A loop phenylalanine, touched by both helices of the starting 64-residue minibinder, marked this site on the target, FAD synthase from Methanomicrobiales. Every structure and outcome below was a model's prediction, plausible but never checked by experiment.

Target sequence: MIRVVATGTFDILHPGHLWYLEESAKLGDELYVIVARDANIRHKPRPVIPEEQRLVMVAALKPVTHAVLGDLEDMFRPIREIKPDIITLGCNQHFDPETLQKALEKQNIRAQVVRISEHSSSPFTSSRDIVRKIAELTHQRSQTRETKEQRECGAV

Starting binder: SEEEDEAALEAVAQLLLRLIQYYGDDDYDEDEEELERLLRRAEREFERLQRRLARRRAARRRRA

Predicted structure:
């Protein structure tokens, strides 16, 4: 039996998250997902969705066997409890998997680190794409309202 | 000391994994560059401390 661990915040779910989890699930028999805790994410506007709701949403995704919240103090504790054979990284191009591999070895965790490649035909594969589209739609609504008001005022 | 370096290495490993959990599943315009710098810095510090510990242990074995 091959256990795979994926990890992340999984705030506003999008097809990029699903791709990451689907490709992770293909590497083994069970996919465990560790969902980051609100307290461990110290950015003012993020996450938008509270951790218990993020957990429920991730657990409902078809490729996910189990979803658990991360630990508040020891980031490696859930990994030790799951005892995975493979830990997957998303398409974060700026992080060297070998460094994480060495950190895991220091913790006596014998899991292979595998990076999931970026590959999607969907237009919304990141929160950046979604936020940009929402801003665009909000701007269009303001322009439409202003144009309608100008026409009504001019029709005296 | 070797004990202090081990504690520092552990702290950096914890930071590294925390950044991976927050950063590695998504992209955002407003936080991406700062988080990238923090992640790269954590990587470099982990490697630096690991090499320092290896040198200290080798030097200690030579003196023993």
């Amino acid at each position: 039996m091959i256990r795979v661990v994926a990890t992340g915040t999984f705030d506003i779910l999008h097809p990029g998250h699903l791709w990451y989890l689907e490709e992770s699930a293909k590497l083994g028999d069970e996919l465990y997902v560790i969902v980051a805790r609100d307290a461990n994410i110290r950015h003012k506007p993020r996450p938008v969705i509270p951790e218990e709701q993020r957990l429920v949403m991730v657990a409902a995704l078809k490729p996910v066997t189990h979803a658990v919240l991360g630990d508040l103090e020891d980031m490696f504790r859930p990994i030790r409890e799951i005892k995975p054979d493979i830990i997957t990284l998303g398409c974060n191009q700026h992080f060297d998997p070998e460094t994480l591999q060495k950190a895991l070895e220091k913790q006596n965790i014998r899991a292979q680190v595998v990076r999931i490649s970026e590959h999607s035909s969907s237009p919304f594969t990141s929160s950046r794409d979604i936020v940009r589209k929402i801003a665009e739609l909000t701007h269009q609504r303001s322009q439409t309202r202003e144009t309608k008001e100008q026409r009504e005022c001019g029709a005296v | 000391s070797e004990e202090e370096d081990e504690a520092a290495l552990e702290a950096v490993a914890q930071l590294l994994l925390r950044l991976i959990q927050y950063y590695g599943d998504d992209d955002y315009d407003e936080d991406e560059e700062e988080l990238e710098r923090l992640l790269r810095r954590a990587e470099r510090e982990f490697e630096r401390l690991q090499r320092r510990l290896a040198r200290r242990r080798a030097a200690r074995r030579r003196r023993a």

The first candidate swapped Q to R at position 14, E to D at 36 and E to Q at 43. Binder Q14 had hydrogen-bonded to target D74 and the M75 backbone, E36 had touched target H94, and E43 had bonded to the target's D96 backbone. Predicted affinity was far lower. No reliable pose emerged, so the responsible swap could not be identified.

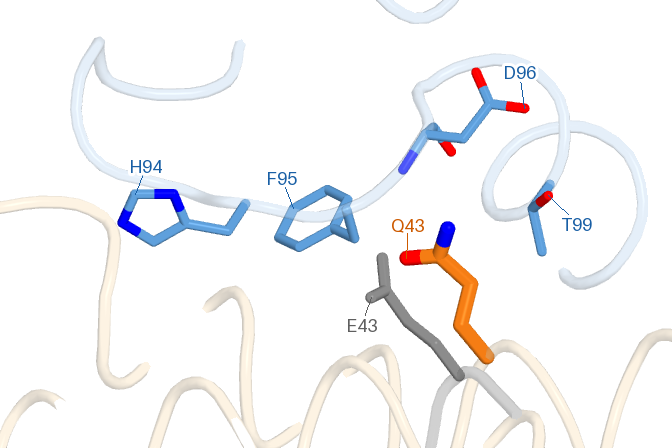
E to Q at position 43 near target H94, F95, D96 and T99, with the old side chain gray, the new one orange and target residues blue. Each close-up shows one of several predicted models, with close polar atoms joined by dashes; the text goes by what most predictions agree on, which may be fewer bonds.

Next came L to N at position 17, E to D at 36 and L to A at 39, where the binder had rested against target M75 and F76, H94, and F95, respectively. The modelled interface deteriorated sharply. The binder could not be placed with confidence, perhaps because both leucines gave up nonpolar surface together.

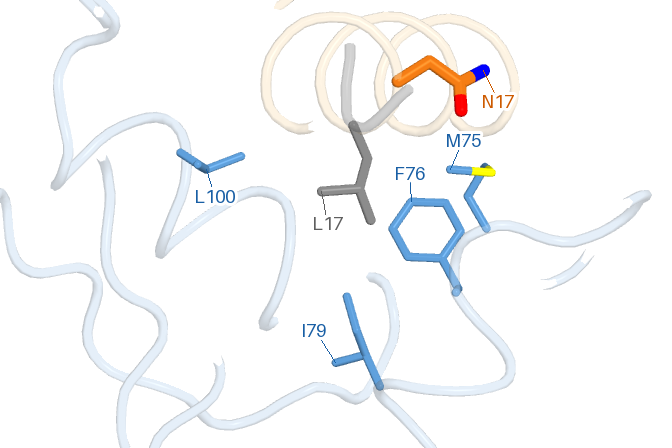
L to N at position 17 near target M75, F76, I79 and L100.

The third candidate carried Q to T at position 21, E to Y at 30 and R to D at 57. Binder Q21 had bonded to target T7 and T9 and touched A36, E30 had no stable partner, and R57 lay near the like-charged target K106. Computed binding went down. Binder Y30 reached target K44, but T21 kept only packing against T7, suggesting that threonine was too short.

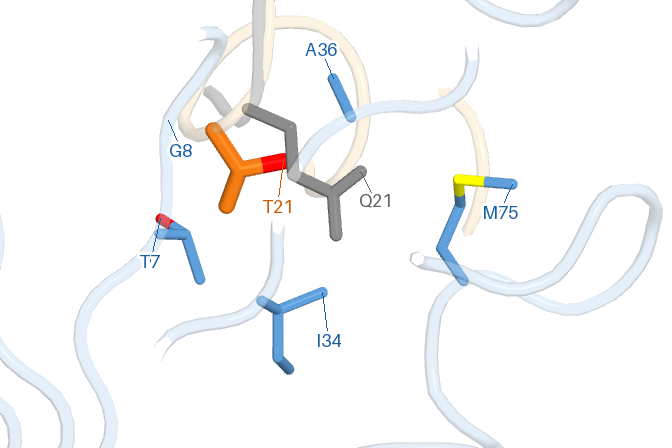
Q to T at position 21 beside target T7, G8, I34, A36 and M75.

Another combined D to S at position 31, E to R at 43 and F to L at 46. Binder D31 had grazed target H43 and K44, E43 had bonded to the D96 backbone, and F46 had covered target T99, K102 and A103. It underperformed badly in silico. Without a dependable pose the cause remained open, though both candidates altering binder E43 had fared this way.

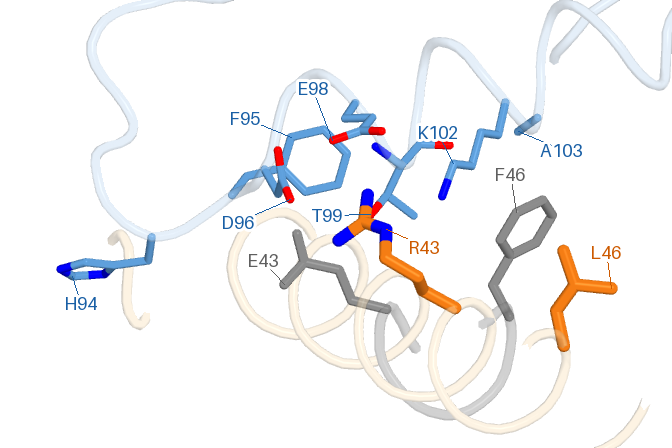
E to R at position 43 and F to L at 46, overlaid on the working design's pose near target F95, D96, T99 and K102.

The swaps L to Q at position 35 and E to S at 47 replaced a leucine touching target H43 and a glutamate bonded to target T99 near the like-charged D96. Predicted binding was essentially unchanged, and the working design stayed. Binder Q35 had no lasting contact and S47 only brushed T99, so neither original contact seemed essential.

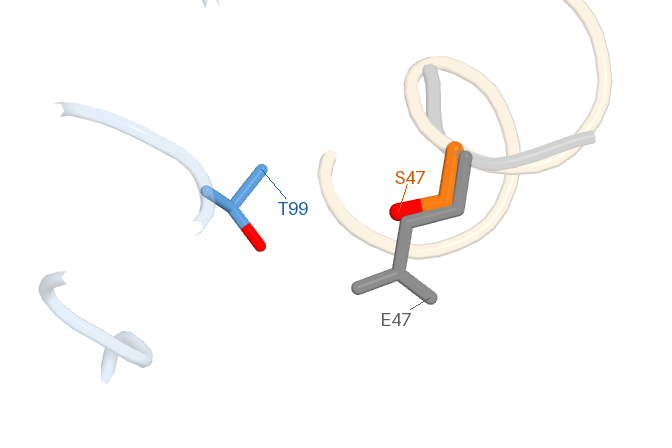
E to S at position 47 beside target T99.

The sixth candidate made D to E at position 25 and F to Y at 46. Binder D25, in the loop between the helices, had hydrogen-bonded to target H17 and the backbone of T9 and F10, while F46 lay on the target's T99–A103 stretch. Predicted affinity was lower. Of those bonds E25 retained only the one to F10, and Y46 lost target K102. The longer acid probably fitted this backbone nest poorly.

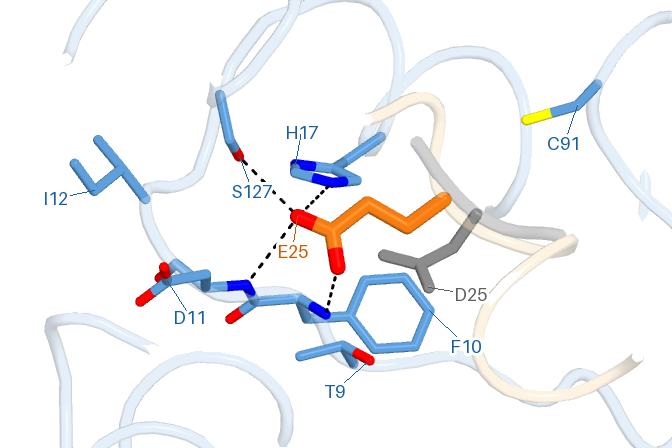
D to E at position 25 among target T9, F10, H17 and their neighbors.

Then came D to S at position 25, in that same nest, with L to A at 39, which had leaned on target F95. The modelled interface deteriorated. Binder A39 still touched F95, and S25 kept the bonds to the target backbone but lost the side-chain bond to H17. A neutral hydroxyl may have been a weaker partner here than a carboxylate.

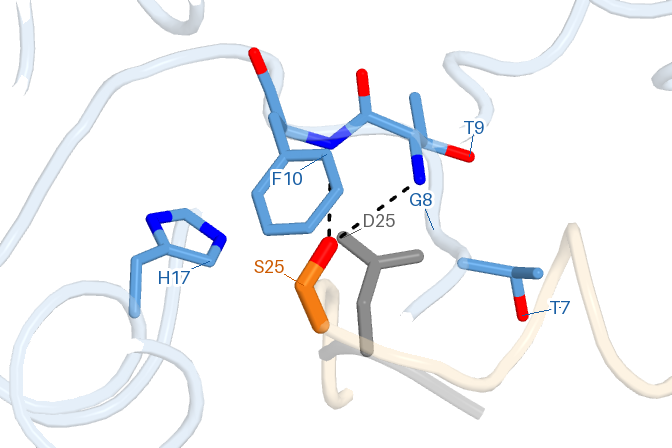
D to S at position 25 with target T7, G8, T9, F10 and H17.

The next pair was L to M at position 16 and L to F at 35, whose leucines had met target F95 and H43, respectively. Computed binding held about level, and neither swap was kept. Binder M16 touched target T99 as well as F95, while F35 found no steady partner.

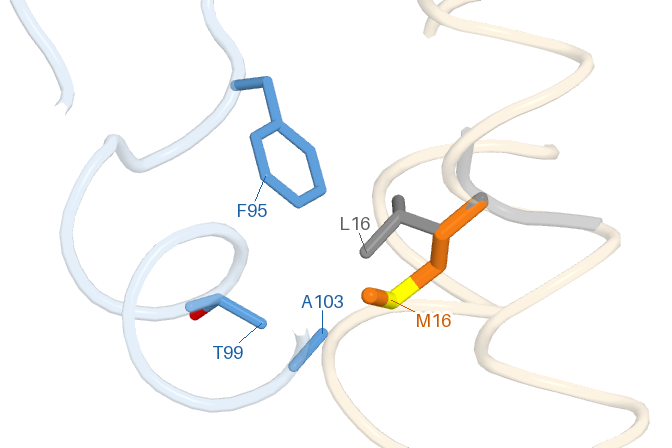
L to M at position 16 near target F95, T99 and A103.

The ninth candidate swapped D to H at position 25, Y to Q at 28 and R to N at 57. The old residues had sat in the target's T9–F10 nest, against S127 and near K106, respectively. Predicted binding was reduced. Binder H25 left the nest for target T7, Y20 and N92, and Q28 and N57 made no stable contacts. The ring was probably a poor substitute for a small anion.

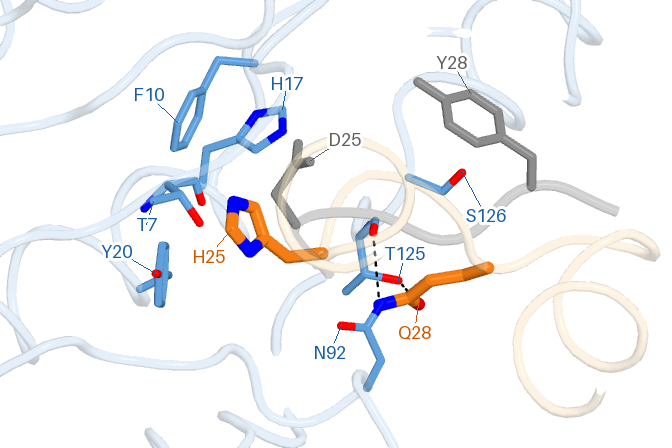
D to H at position 25 and Y to Q at 28, with target T7, F10, H17, Y20, N92 and S126.

After that came Q to E at position 14, Y to Q at 22 and D to Y at 26. Binder Q14 had bonded to target D74 and M75, Y22 had touched I41, and D26 had bonded to H14 and S127. This candidate underperformed in silico. Binder Q22 gained bonds to the target's N40–K44 loop, but E14 lost its hydrogen bonds and Y26 moved toward target W19 and C91. Those losses, including a donor for acidic D74, may have outweighed the gain.

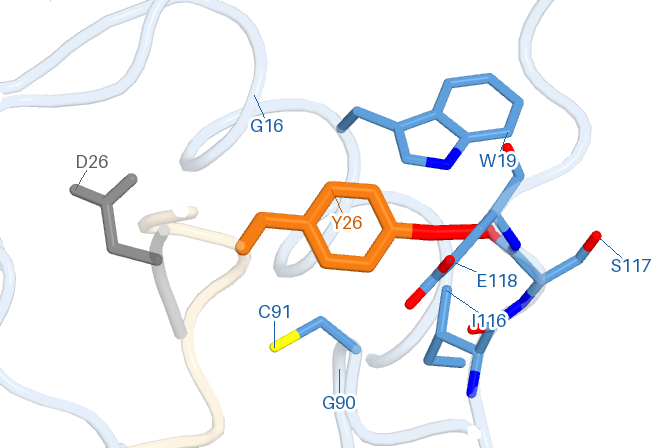
D to Y at position 26 near target G16, W19, C91 and E118.

The eleventh paired Q to I at position 21 with Y to E at 22. The glutamine had bonded to target T7 and T9, and the tyrosine had touched only I41. Predicted affinity was higher, and this became the working design. Binder I21 packed against target T7 and A36, while E22 bonded to the H43 side chain and the backbone of R42, H43 and K44. A carboxylate plausibly suited this basic loop, although the swaps were not tested separately.

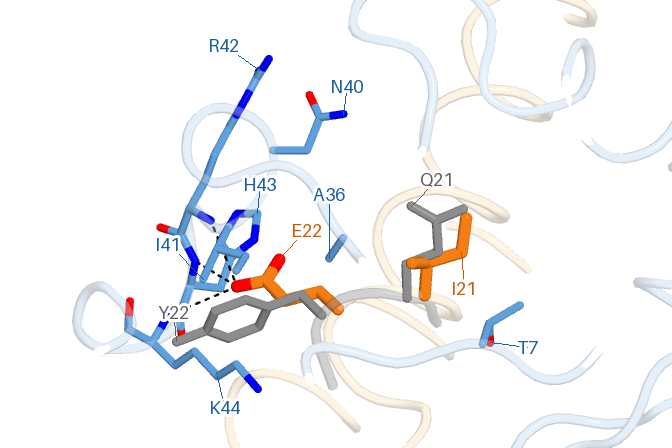
Y to E at position 22 and Q to I at 21, with target T7, A36 and N40 through K44.

On that background came Y to F at position 23, D to G at 29 and E to D at 30. Binder Y23 had bonded to the target's N92 backbone, and both acids had formed salt bridges with target R132. Computed binding went up, and all three swaps were carried forward. Binder F23 lay against target H43 and K44, G29 and D30 made only glancing contacts, and I20 and I21 gained backbone bonds to target T7 and G8. Closer seating along that strand may have more than repaid the lost salt bridges.

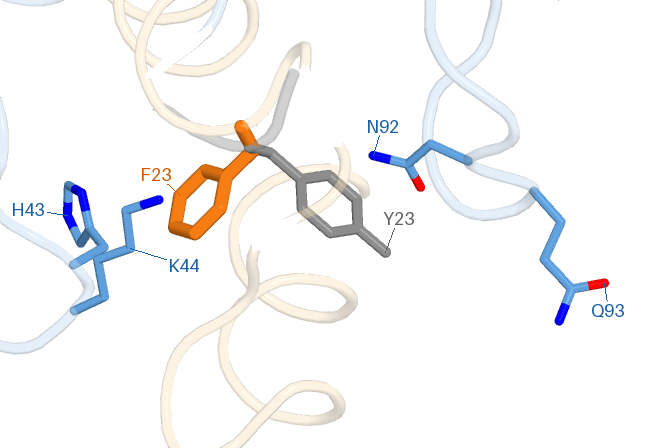
Y to F at position 23 with target H43, K44, N92 and Q93.

The following candidate made L to M at position 17, I to Y at 20 and L to F at 35. Binder L17 had touched target M75, F76 and I79, I20 had packed against F95 and L100, and L35 now lacked a steady contact. The modelled interface improved, giving a new working design. Binder M17 additionally reached target L104, and Y20 extended to T7, I87, T88 and L89, bonding to the T88 backbone. Binder F35 met target H94 and F95, contacts it had lacked in the earlier background. Fuller packing was the likely reason, with no single swap isolated.

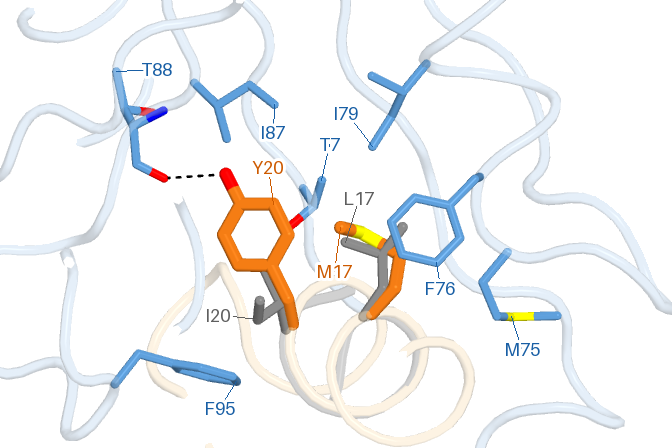
I to Y at position 20 and L to M at 17, among target T7, M75, F76, I79, I87, T88 and F95.

Next were E to N at position 10, Y to T at 20 and D to L at 25. Binder E10 had bonded to target Q107, Y20 had filled the pocket by T88, and D25 had held the T9–F10 nest. Predicted binding was reduced. Binder N10 merely grazed Q107, T20 packed only against F95, and L25 shifted toward target G16, H17 and Y20. An emptied pocket and lost hydrogen bonds probably both contributed.

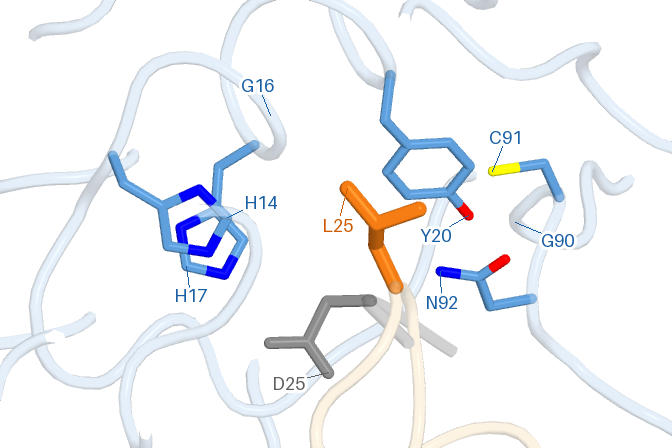
D to L at position 25 near target G16, H17, Y20 and G90.

The fifteenth candidate swapped Y to P at position 20, in the same pocket, and D to G at 26, which had bonded to target Q93. Computed binding went down steeply. No trustworthy pose remained. Proline, lacking both the large side chain and a backbone NH, may have disrupted the pocket packing and the helix.

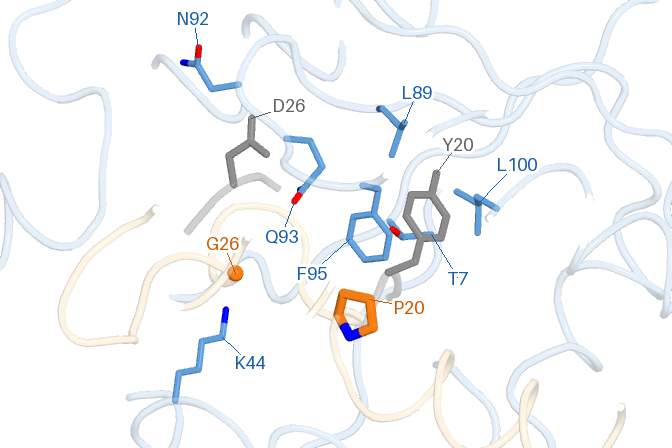
Y to P at position 20 and D to G at 26, overlaid on the working design's pose near target T7, L89, Q93 and F95.

Another candidate carried E to D at position 10, E to R at 47 and L to V at 49. Binder E10 had bonded to target Q107, E47 had engaged T99 and K102 close to D96, and L49 had no regular contact. Predicted binding was about unchanged, so the working design stood. Binder D10 only skimmed Q107 and V49 stayed clear, while R47 kept the T99 bond and paired with D96 instead of K102, apparently an even trade.

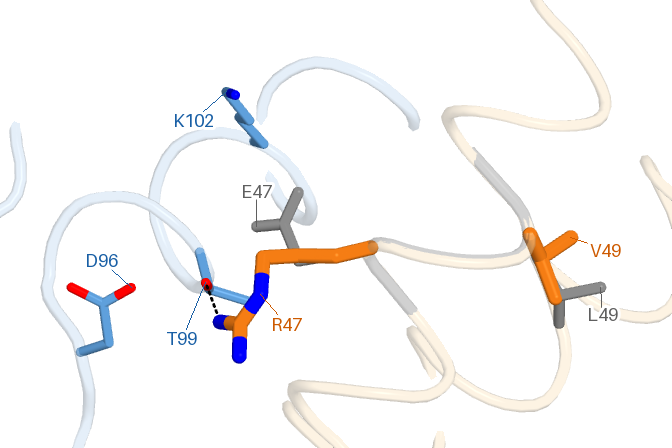
E to R at position 47 and L to V at 49, with target D96, T99 and K102.

The best design overall was the thirteenth candidate, which far outperformed the start in silico and had a confidently modelled interface. Its new residues were M17, Y20, I21, E22, F23, G29, D30 and F35.

Final binder: SEEEDEAALEAVAQLLMRLYIEFGDDDYGDDEEEFERLLRRAEREFERLQRRLARRRAARRRRA

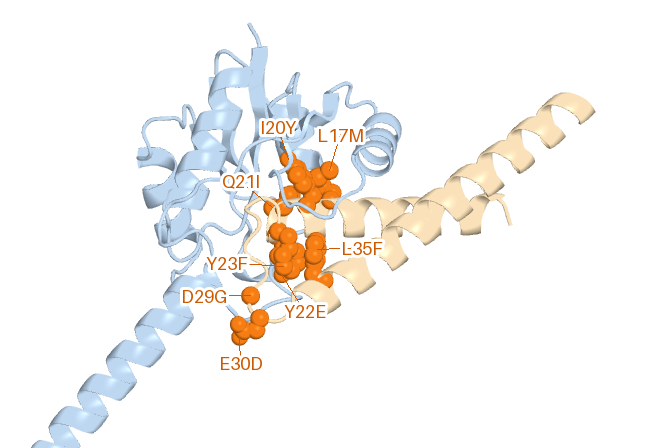
The whole final complex, with the target pale blue, the binder pale orange and side chains that differ from the start as orange spheres.

Although swaps were always tested in groups, the predictions favored a consistent pattern. The end of the binder's first helix and the adjoining loop carried the core of the interface. The preferred residues were a long nonpolar side chain at 17 against target M75, F76 and L104, a tyrosine at 20 reaching T88, and an isoleucine at 21 against T7 and A36. A glutamate at 22 and a phenylalanine at 23 suited the target's R42–K44 loop, and an aspartate at 25 suited H17 and the T9–F10 backbone.

The predictions also favored keeping binder Q14, E43 and F46, with nonpolar residues at 35 and 39 near target H94 and F95, while position 47 tolerated either charge. They argued against replacing binder D25, placing threonine or proline at 20, or shrinking the nonpolar residues at 17 and 39 together.